An exposed β-strand edge, a patch of hydrophobic side chains and a loop crowded with arginines make up this site on a thioesterase from Bacteroidota. The chemical problem is that polar groups give up water when a binder covers them and need new partners in return, while the greasy surface beside them calls for a close fit.

The target sequence is: MKNAFRHDIRVRYEETDAMGMVYYGNYARYLEVVRAEMIRAEGLSYVLMEEQGVLMPVLRMNVTYRGIAVYDDLIQAKSVVLGGIGKTITYKTELFVKDRLINESEVELIFLDRARRRPVACPAVFVTALEKFCVF

The starting design, an 82-residue minibinder, is: DDDDDDLLKFLMDFLLDEVFRELDEIVQSSGPRDPREIDVEIRVGFDSDGDVDSVVVIISYRTDGGTYYAEAVVYPFLDDDD

Computed backbone of the complex, before any changes:
Amino acid sequence: MKNAFRHDIRVRYEETDAMGMVYYGNYARYLEVVRAEMIRAEGLSYVLMEEQGVLMPVLRMNVTYRGIAVYDDLIQAKSVVLGGIGKTITYKTELFVKDRLINESEVELIFLDRARRRPVACPAVFVTALEKFCVF
Amino acid sequence: DDDDDDLLKFLMDFLLDEVFRELDEIVQSSGPRDPREIDVEIRVGFDSDGDVDSVVVIISYRTDGGTYYAEAVVYPFLDDDD
Repeated sequence: MKNAFRHDIRVRYEETDAMGMVYYGNYARYLEVVRAEMIRAEGLSYVLMEEQGVLMPVLRMNVTYRGIAVYDDLIQAKSVVLGGIGKTITYKTELFVKDRLINESEVELIFLDRARRRPVACPAVFVTALEKFCVF
Repeated sequence: DDDDDDLLKFLMDFLLDEVFRELDEIVQSSGPRDPREIDVEIRVGFDSDGDVDSVVVIISYRTDGGTYYAEAVVYPFLDDDD
């Protein structure tokens, strides 16, 4: 992924089971971290979007598990936006440990206007910030 | 209006946590122990005015052997009955 956002996540003890392996559900939490850090790297944040009255819940998530991570591993994430950004946004994210692909995912989120209680287009400032990560 | 704002907040704060919780429960407590693919789909239902009136979370799970499991959890938006 040539235009990928990159972010590293250190696996913490609380994220692992008694055998030291990350709970499968916790990979979804890593995906959330990567999304949040992508927009933060552009000087924005979920908090700023919420202050503008726009919520961004998950619509769809597909996760393919190809390997495991254990306590103290460094997960290296690579993430792109699939297609354009409109009323929805779709992230494709790959997670690596020591150059081995352990996880692949697609997460689609919808933008909801809190005051109007309806789907809305992603605010323009966020579209401009995230366009560099779009792949078609 | 006030109840609709609460529903949107519910979608943001609770739904994401519920997705994580459901994923953990499916992986830890259901039949196959080694999933290869987990698919989560959230369907938002809208009423005739275009307001959110329901949320359905569909979680499915596949193994290397091709076994498929799916569950649906419904979060209804409850209008004032009276």

The structures here are predicted, and every verdict on binding is computed from them rather than measured.

At the outset, the binder's first helix lies across the hydrophobic patch, and its first strand pairs with the target strand running from Leu59 to Tyr65. Each round makes changes to the reference, meaning the best design so far.

## Round 1: D6L, D17Q, P35V, D39N

With D6L and D17Q in the helix, P35V in the following loop and D39N in the strand, the modelled interface improves. Binder Val35 keeps proline's contact with target Tyr24 and also reaches Tyr65, while Asn39 loses aspartate's hydrogen bond to target Asn62. Binder Leu6 has no stable partner, and Gln17 only grazes target Arg29. Covering more aromatic surface may explain the gain, though no change is tested alone. All four enter the reference.

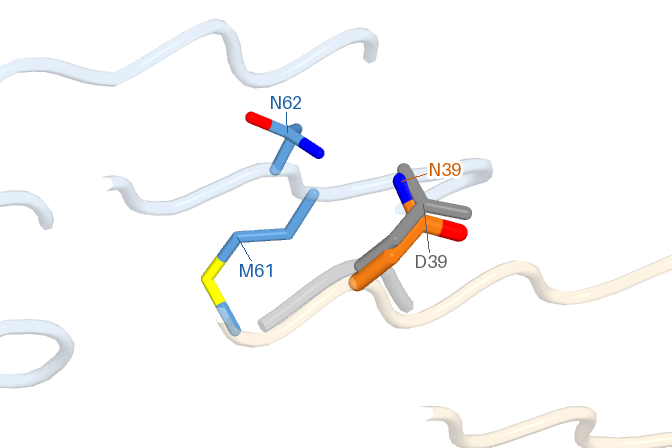
D39N is shown with the old side chain in gray, the new one in orange, and target Met61 and Asn62 in blue. Dashes in these pictures mark polar contacts in a single prediction; the text goes by what most predictions agree on, which may be fewer bonds.

## Round 2: K9L, V35I, I38L

K9L in the helix, V35I in the loop and I38L in the strand are predicted to be tolerated. Binder Leu9 removes a positive charge near target Arg114 and meets Leu55. Binder Ile35 keeps valine's partners, but Leu38 loses contact with target Tyr65. Gain and loss may cancel, and the reference stays.

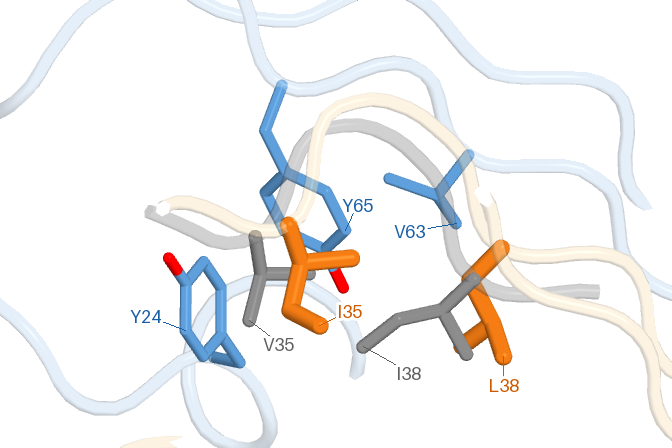
I38L and V35I appear with target Tyr24, Val63 and Tyr65.

## Round 3: D4E, D5G, V40I

Combining D4E and D5G at the start of the helix with V40I in the strand is expected to help greatly. The binder shifts, and its backbone forms hydrogen bonds with the backbone of the target's arginine loop: Glu4 to target Ala115, and Gly5 and Leu6 to target Arg114. Binder Glu4 takes over Asp5's salt bridge to target Arg117, and binder Asp3 pairs with Arg114, which is no longer close to the like charge of binder Lys9.

Ile40 simply retains the binder's backbone bond to target Met61, so the helix changes are the likelier cause. All three are carried forward.

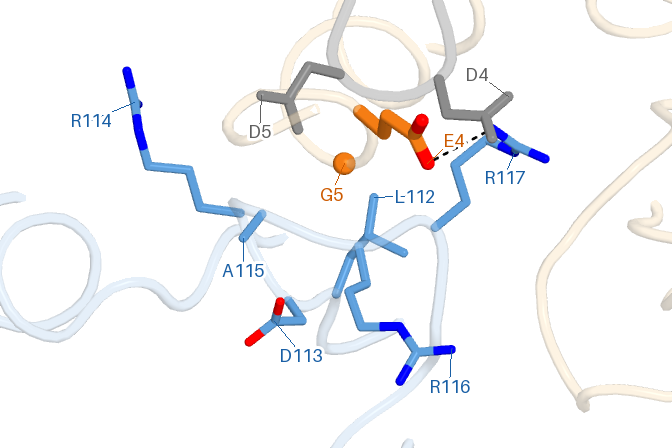
D5G and D4E are shown against target Leu112 through Arg117, with the old binder laid onto the new pose.

## Round 4: I42V

The strand change I42V is expected to hurt. Binder Val42 keeps the backbone bond to target Leu59 and even adds a packing contact there, so the contacts do not explain the decline. Isoleucine stays.

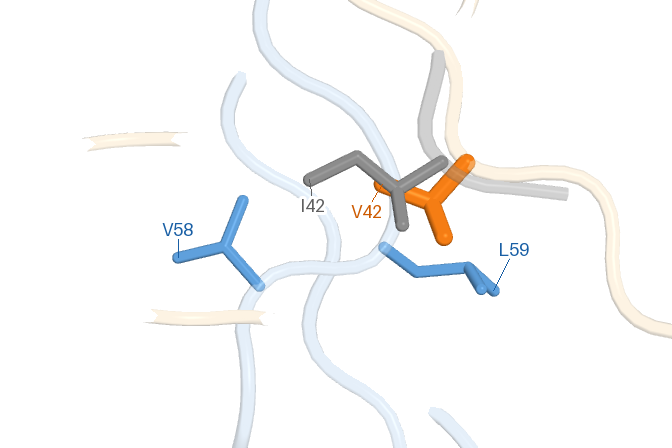
I42V sits beside target Val58 and Leu59.

## Round 5: L8V, I42V, F77P

When I42V is joined by L8V in the helix and F77P in the tail, the modelled interface deteriorates sharply. Binder Leu8 spans target Leu112 and Arg117, whereas the shorter valine reaches only Leu112. Binder Asp51 also loses its salt bridge to target Arg116, and position 77 has no lasting contact either way. Reduced coverage of the arginine loop may add to the cost of I42V. Nothing is kept.

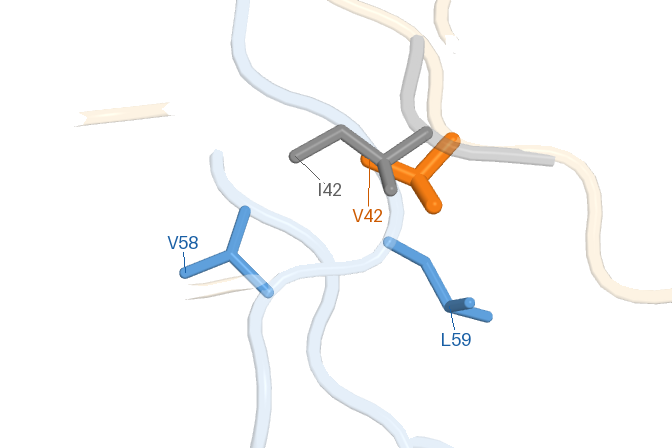
I42V is drawn with target Val58 and Leu59.

## Round 6: E37T

E37T, in the strand, leaves the modelled interface about level. The binder exchanges glutamate's hydrogen bond to target Asn62 for threonine's to Thr64, apparently an even trade. The reference retains Glu37.

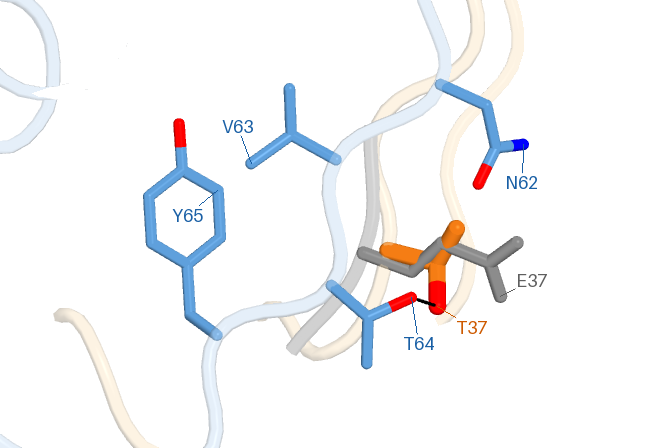
E37T lies alongside target Asn62 through Tyr65.

## Round 7: K9L, E37S, I38L, F77D

Together, K9L, E37S, I38L and F77D are predicted to be very damaging. In the binder's strand, Ser37 loses the hydrogen bond to target Asn62, and Leu38 loses side-chain contact with target Val63 and Tyr65. In its helix, Leu9 misses target Pro57, and Glu4 and Leu6 lose their backbone bonds to the arginine loop. Loosening both regions at once may be the trouble, and the set is dropped.

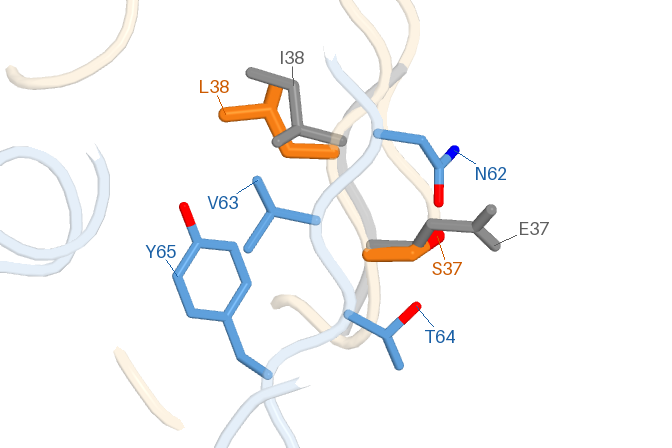
I38L and E37S are shown with target Asn62 through Tyr65.

## Round 8: F20Y, R36Y, E41D

F20Y in the helix, with R36Y and E41D in the strand, is expected to hurt badly. Binder Tyr20 meets target Gly25, Ala28 and Met61 as phenylalanine does, but brings a hydroxyl into nonpolar surroundings. Binder Tyr36 loses the backbone bond to target Tyr65, its neighbour Glu37 lets go of target Asn62, and Asp41 falls short of target Arg60. A frayed strand pairing or the hydroxyl could be responsible. The reference stands.

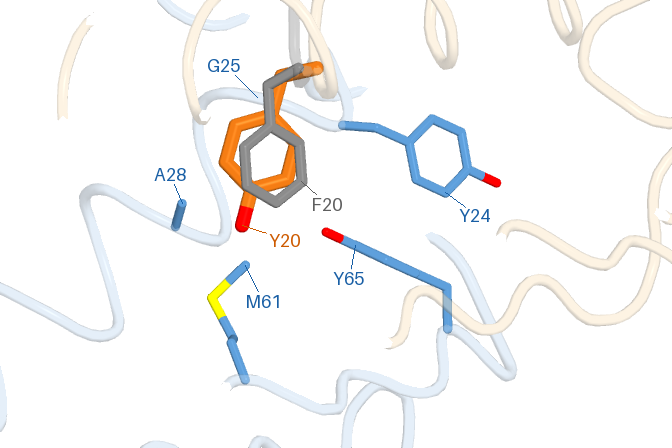
F20Y appears among target Tyr24, Gly25, Ala28, Met61 and Tyr65.

## Round 9: Q28E

Q28E, late in the helix, is predicted to be neutral. The binder's glutamine only brushes target Asp17 and Tyr23, and glutamate brushes Tyr23 alone, so little seems to be at stake. Gln28 remains.

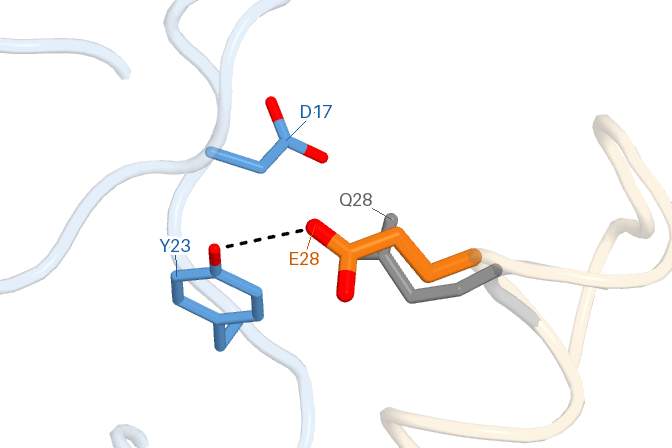
Q28E is drawn near target Asp17 and Tyr23.

## Round 10: D2A, L23I, F77I

The modelled interface holds steady under D2A near the N-terminus, L23I in the helix and F77I in the tail. Binder Ile23 loses leucine's contact with target Tyr24, suggesting that this contact is dispensable. Binder positions 2 and 77 at most skim the target. None of the changes is adopted.

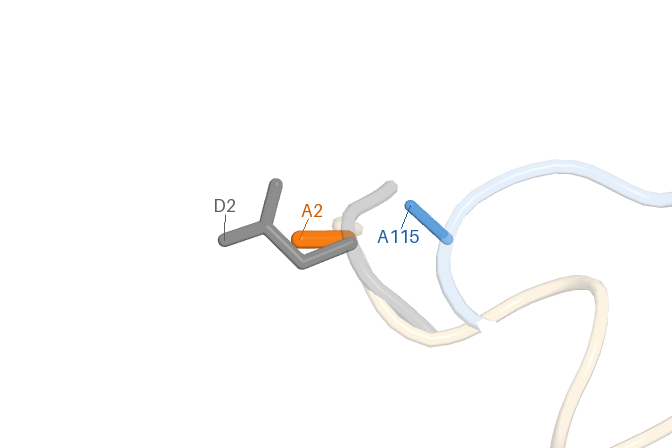
D2A is shown beside target Ala115.

## Round 11: D2E, D13E, I38L, F77H

D2E, the helix change D13E, I38L and F77H are expected neither to help nor to hurt overall. Binder Leu38 again loses side-chain contact with target Val63 and Tyr65, perhaps offset by a new salt bridge from binder Lys9 to target Glu50. The other changed positions make little or no contact, and the reference is unchanged.

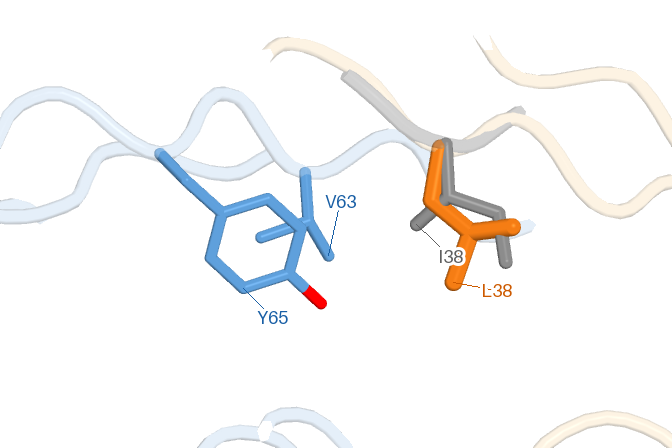
I38L appears with target Val63 and Tyr65.

## Round 12: L16A, F20W, D24I, R36L

The helix changes L16A, F20W and D24I, plus R36L in the strand, are predicted to be severely damaging. Binder Ala16 cannot reach target Val58, which the bulkier Trp20 now touches, and binder Ile24 cannot replace aspartate's hydrogen bond to the backbone of target Tyr24. Binder Leu36 preserves the strand pairing, but positions 4 to 6 lose their backbone bonds to the arginine loop. Reshaping the helix face may unseat its far end. The set is discarded.

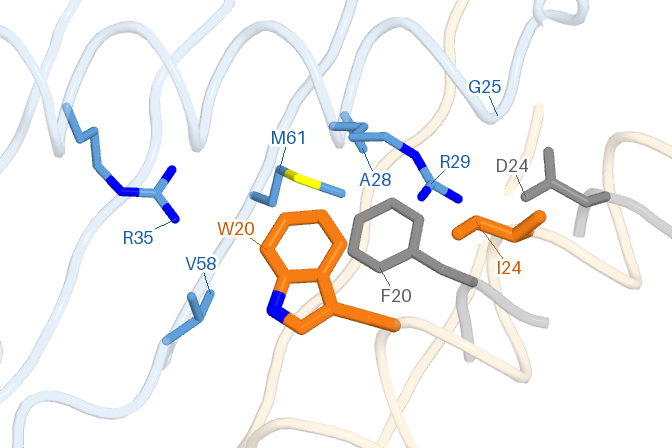
F20W and D24I are shown with target Gly25, Ala28, Arg29, Arg35, Val58 and Met61, with the old binder laid onto the new pose.

## Round 13: D34Y

D34Y, in the loop before the strand, is predicted to be advantageous. Where aspartate only skims target Tyr24, the binder's new ring rests against target Met21, and methionine is a good partner for an aromatic face. Binder Asp24 also gains hydrogen bonding to target Tyr24, although binder Val27 loses touch with that residue. The added nonpolar contact plausibly drives the gain, and Tyr34 joins the reference.

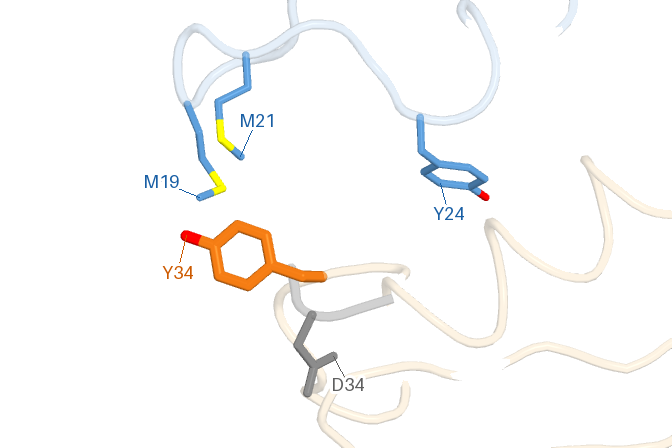
D34Y is drawn with target Met19, Met21 and Tyr24.

## Round 14: D13A, I38L, D49N

With D13A, I38L and the loop change D49N, the modelled interface deteriorates. Binder Ala13 loses a faint contact with target Pro57, and Leu38 again misses target Tyr65. Binder Asn49 keeps its backbone hydrogen bond to target Arg118. Since I38L is tolerated in other combinations, losing negative charge near the arginines may contribute. These changes are left behind.

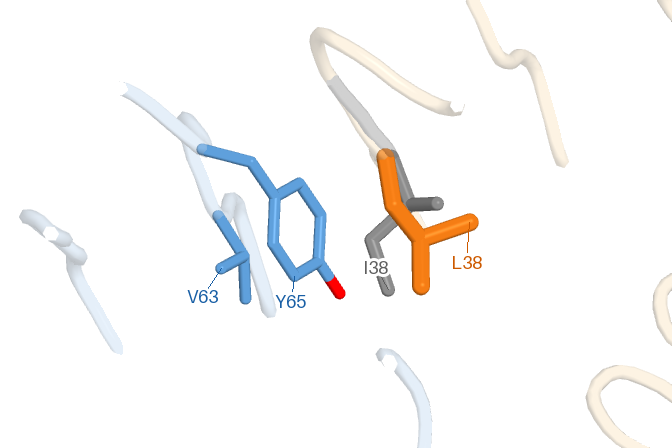
I38L sits next to target Val63 and Tyr65.

## Round 15: D2E, E41D, I42L

D2E with the strand changes E41D and I42L is predicted to make little difference. Binder positions 2 and 41 keep their charge and their glancing contacts, and Leu42 maintains the backbone bond to target Leu59. Given the result for valine, side-chain size may matter more than branching at position 42. The reference stays.

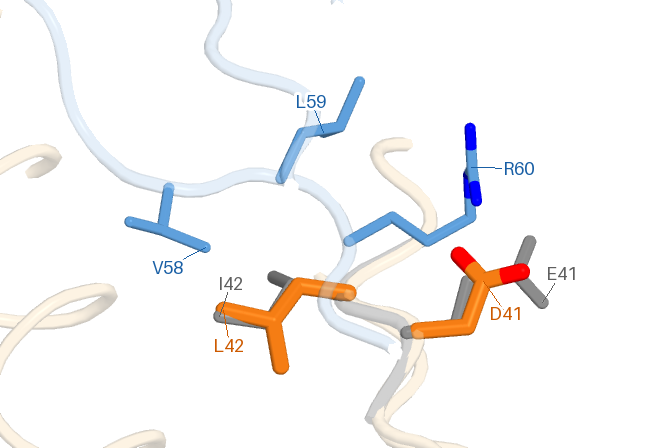
I42L and E41D appear with target Val58, Leu59 and Arg60.

## Round 16: G5F

G5F, at the start of the helix, is expected to hurt considerably. The binder's new ring lies against target Arg114 and Arg117, but glycine's backbone bond to Arg114 disappears. So do binder Asp3's salt bridge and Glu4's backbone bond to target Ala115. A large side chain probably prevents the backbones from approaching closely, and glycine is retained.

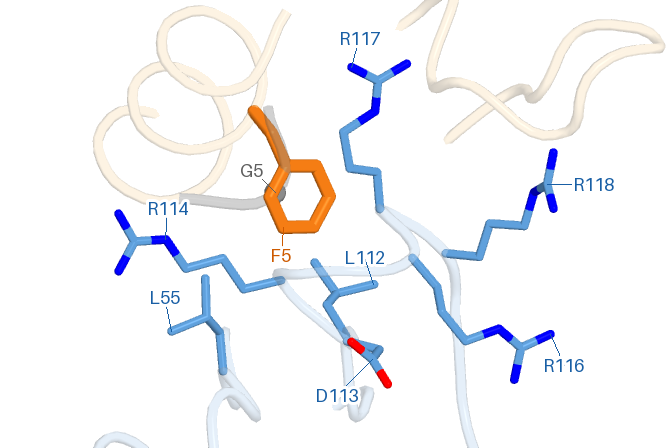
G5F is shown among target Leu55, Leu112, Asp113, Arg114 and Arg116 through Arg118.

## Round 17: K9L, Y34L, D51E

Under K9L and the loop changes Y34L and D51E, the modelled interface deteriorates markedly. Binder Leu34 loses target Met21, and Leu9 trades target Pro57 for Arg114. Binder Glu51 pairs with target Arg117 instead of Arg116 and Arg118, while binder Asp3 loses its salt bridge and Glu4 its backbone bond. Any of these could contribute, and none of the changes is kept.

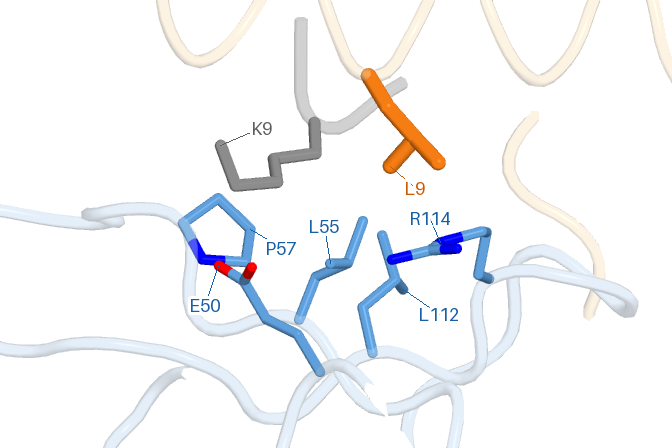
K9L is drawn with target Glu50, Leu55, Pro57, Leu112 and Arg114.

## What this target wants

The best design comes from round 13, and its modelled interface is confidently predicted and greatly improved over the start. It carries D4E, D5G, D6L, D17Q, D34Y, P35V, D39N and V40I.

Its sequence is: DDDEGLLLKFLMDFLLQEVFRELDEIVQSSGPRYVREINIEIRVGFDSDGDVDSVVVIISYRTDGGTYYAEAVVYPFLDDDD

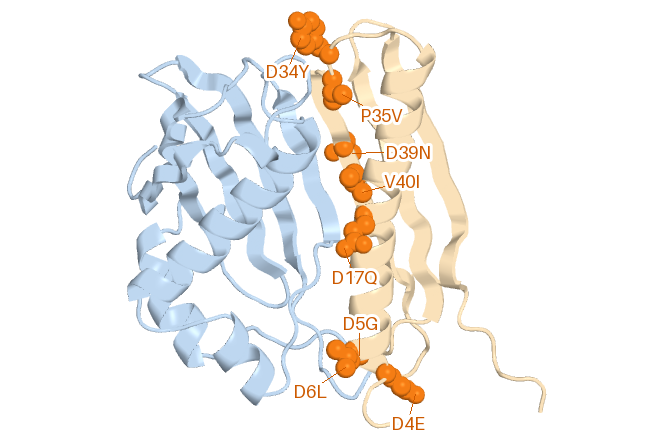
The whole final complex has the target in pale blue and the binder in pale orange, with side chains that differ from the start as orange spheres.

At the target's arginine loop, the predictions favor a close backbone approach flanked by acids: glycine at binder position 5, with Asp3, Glu4 and Asp51 supplying salt bridges. Along the helix, they favor the binder's nonpolar Leu8, Met12, Leu16 and Phe20 against target Leu112, Pro57, Val58 and Met61, followed by a hydrogen-bonding Asp24. In the next binder loop, an aromatic Tyr34 suits target Met21, and a branched hydrophobic residue at 35 covers target Tyr24 and Tyr65.

The binder's strand pairs through its backbone at positions 36, 38, 40 and 42, with isoleucine the safest choice at 38 and 42. Binder positions 2, 28 and 37 allow some variation.

The clearest things to avoid are bulk at binder position 5 and valine at 42. Shrinking Leu8 or Leu16 and enlarging Phe20 also look risky, though these changes appear only in combinations. Throughout, the predictions favor side chains that add contact while leaving the backbone hydrogen bonds intact.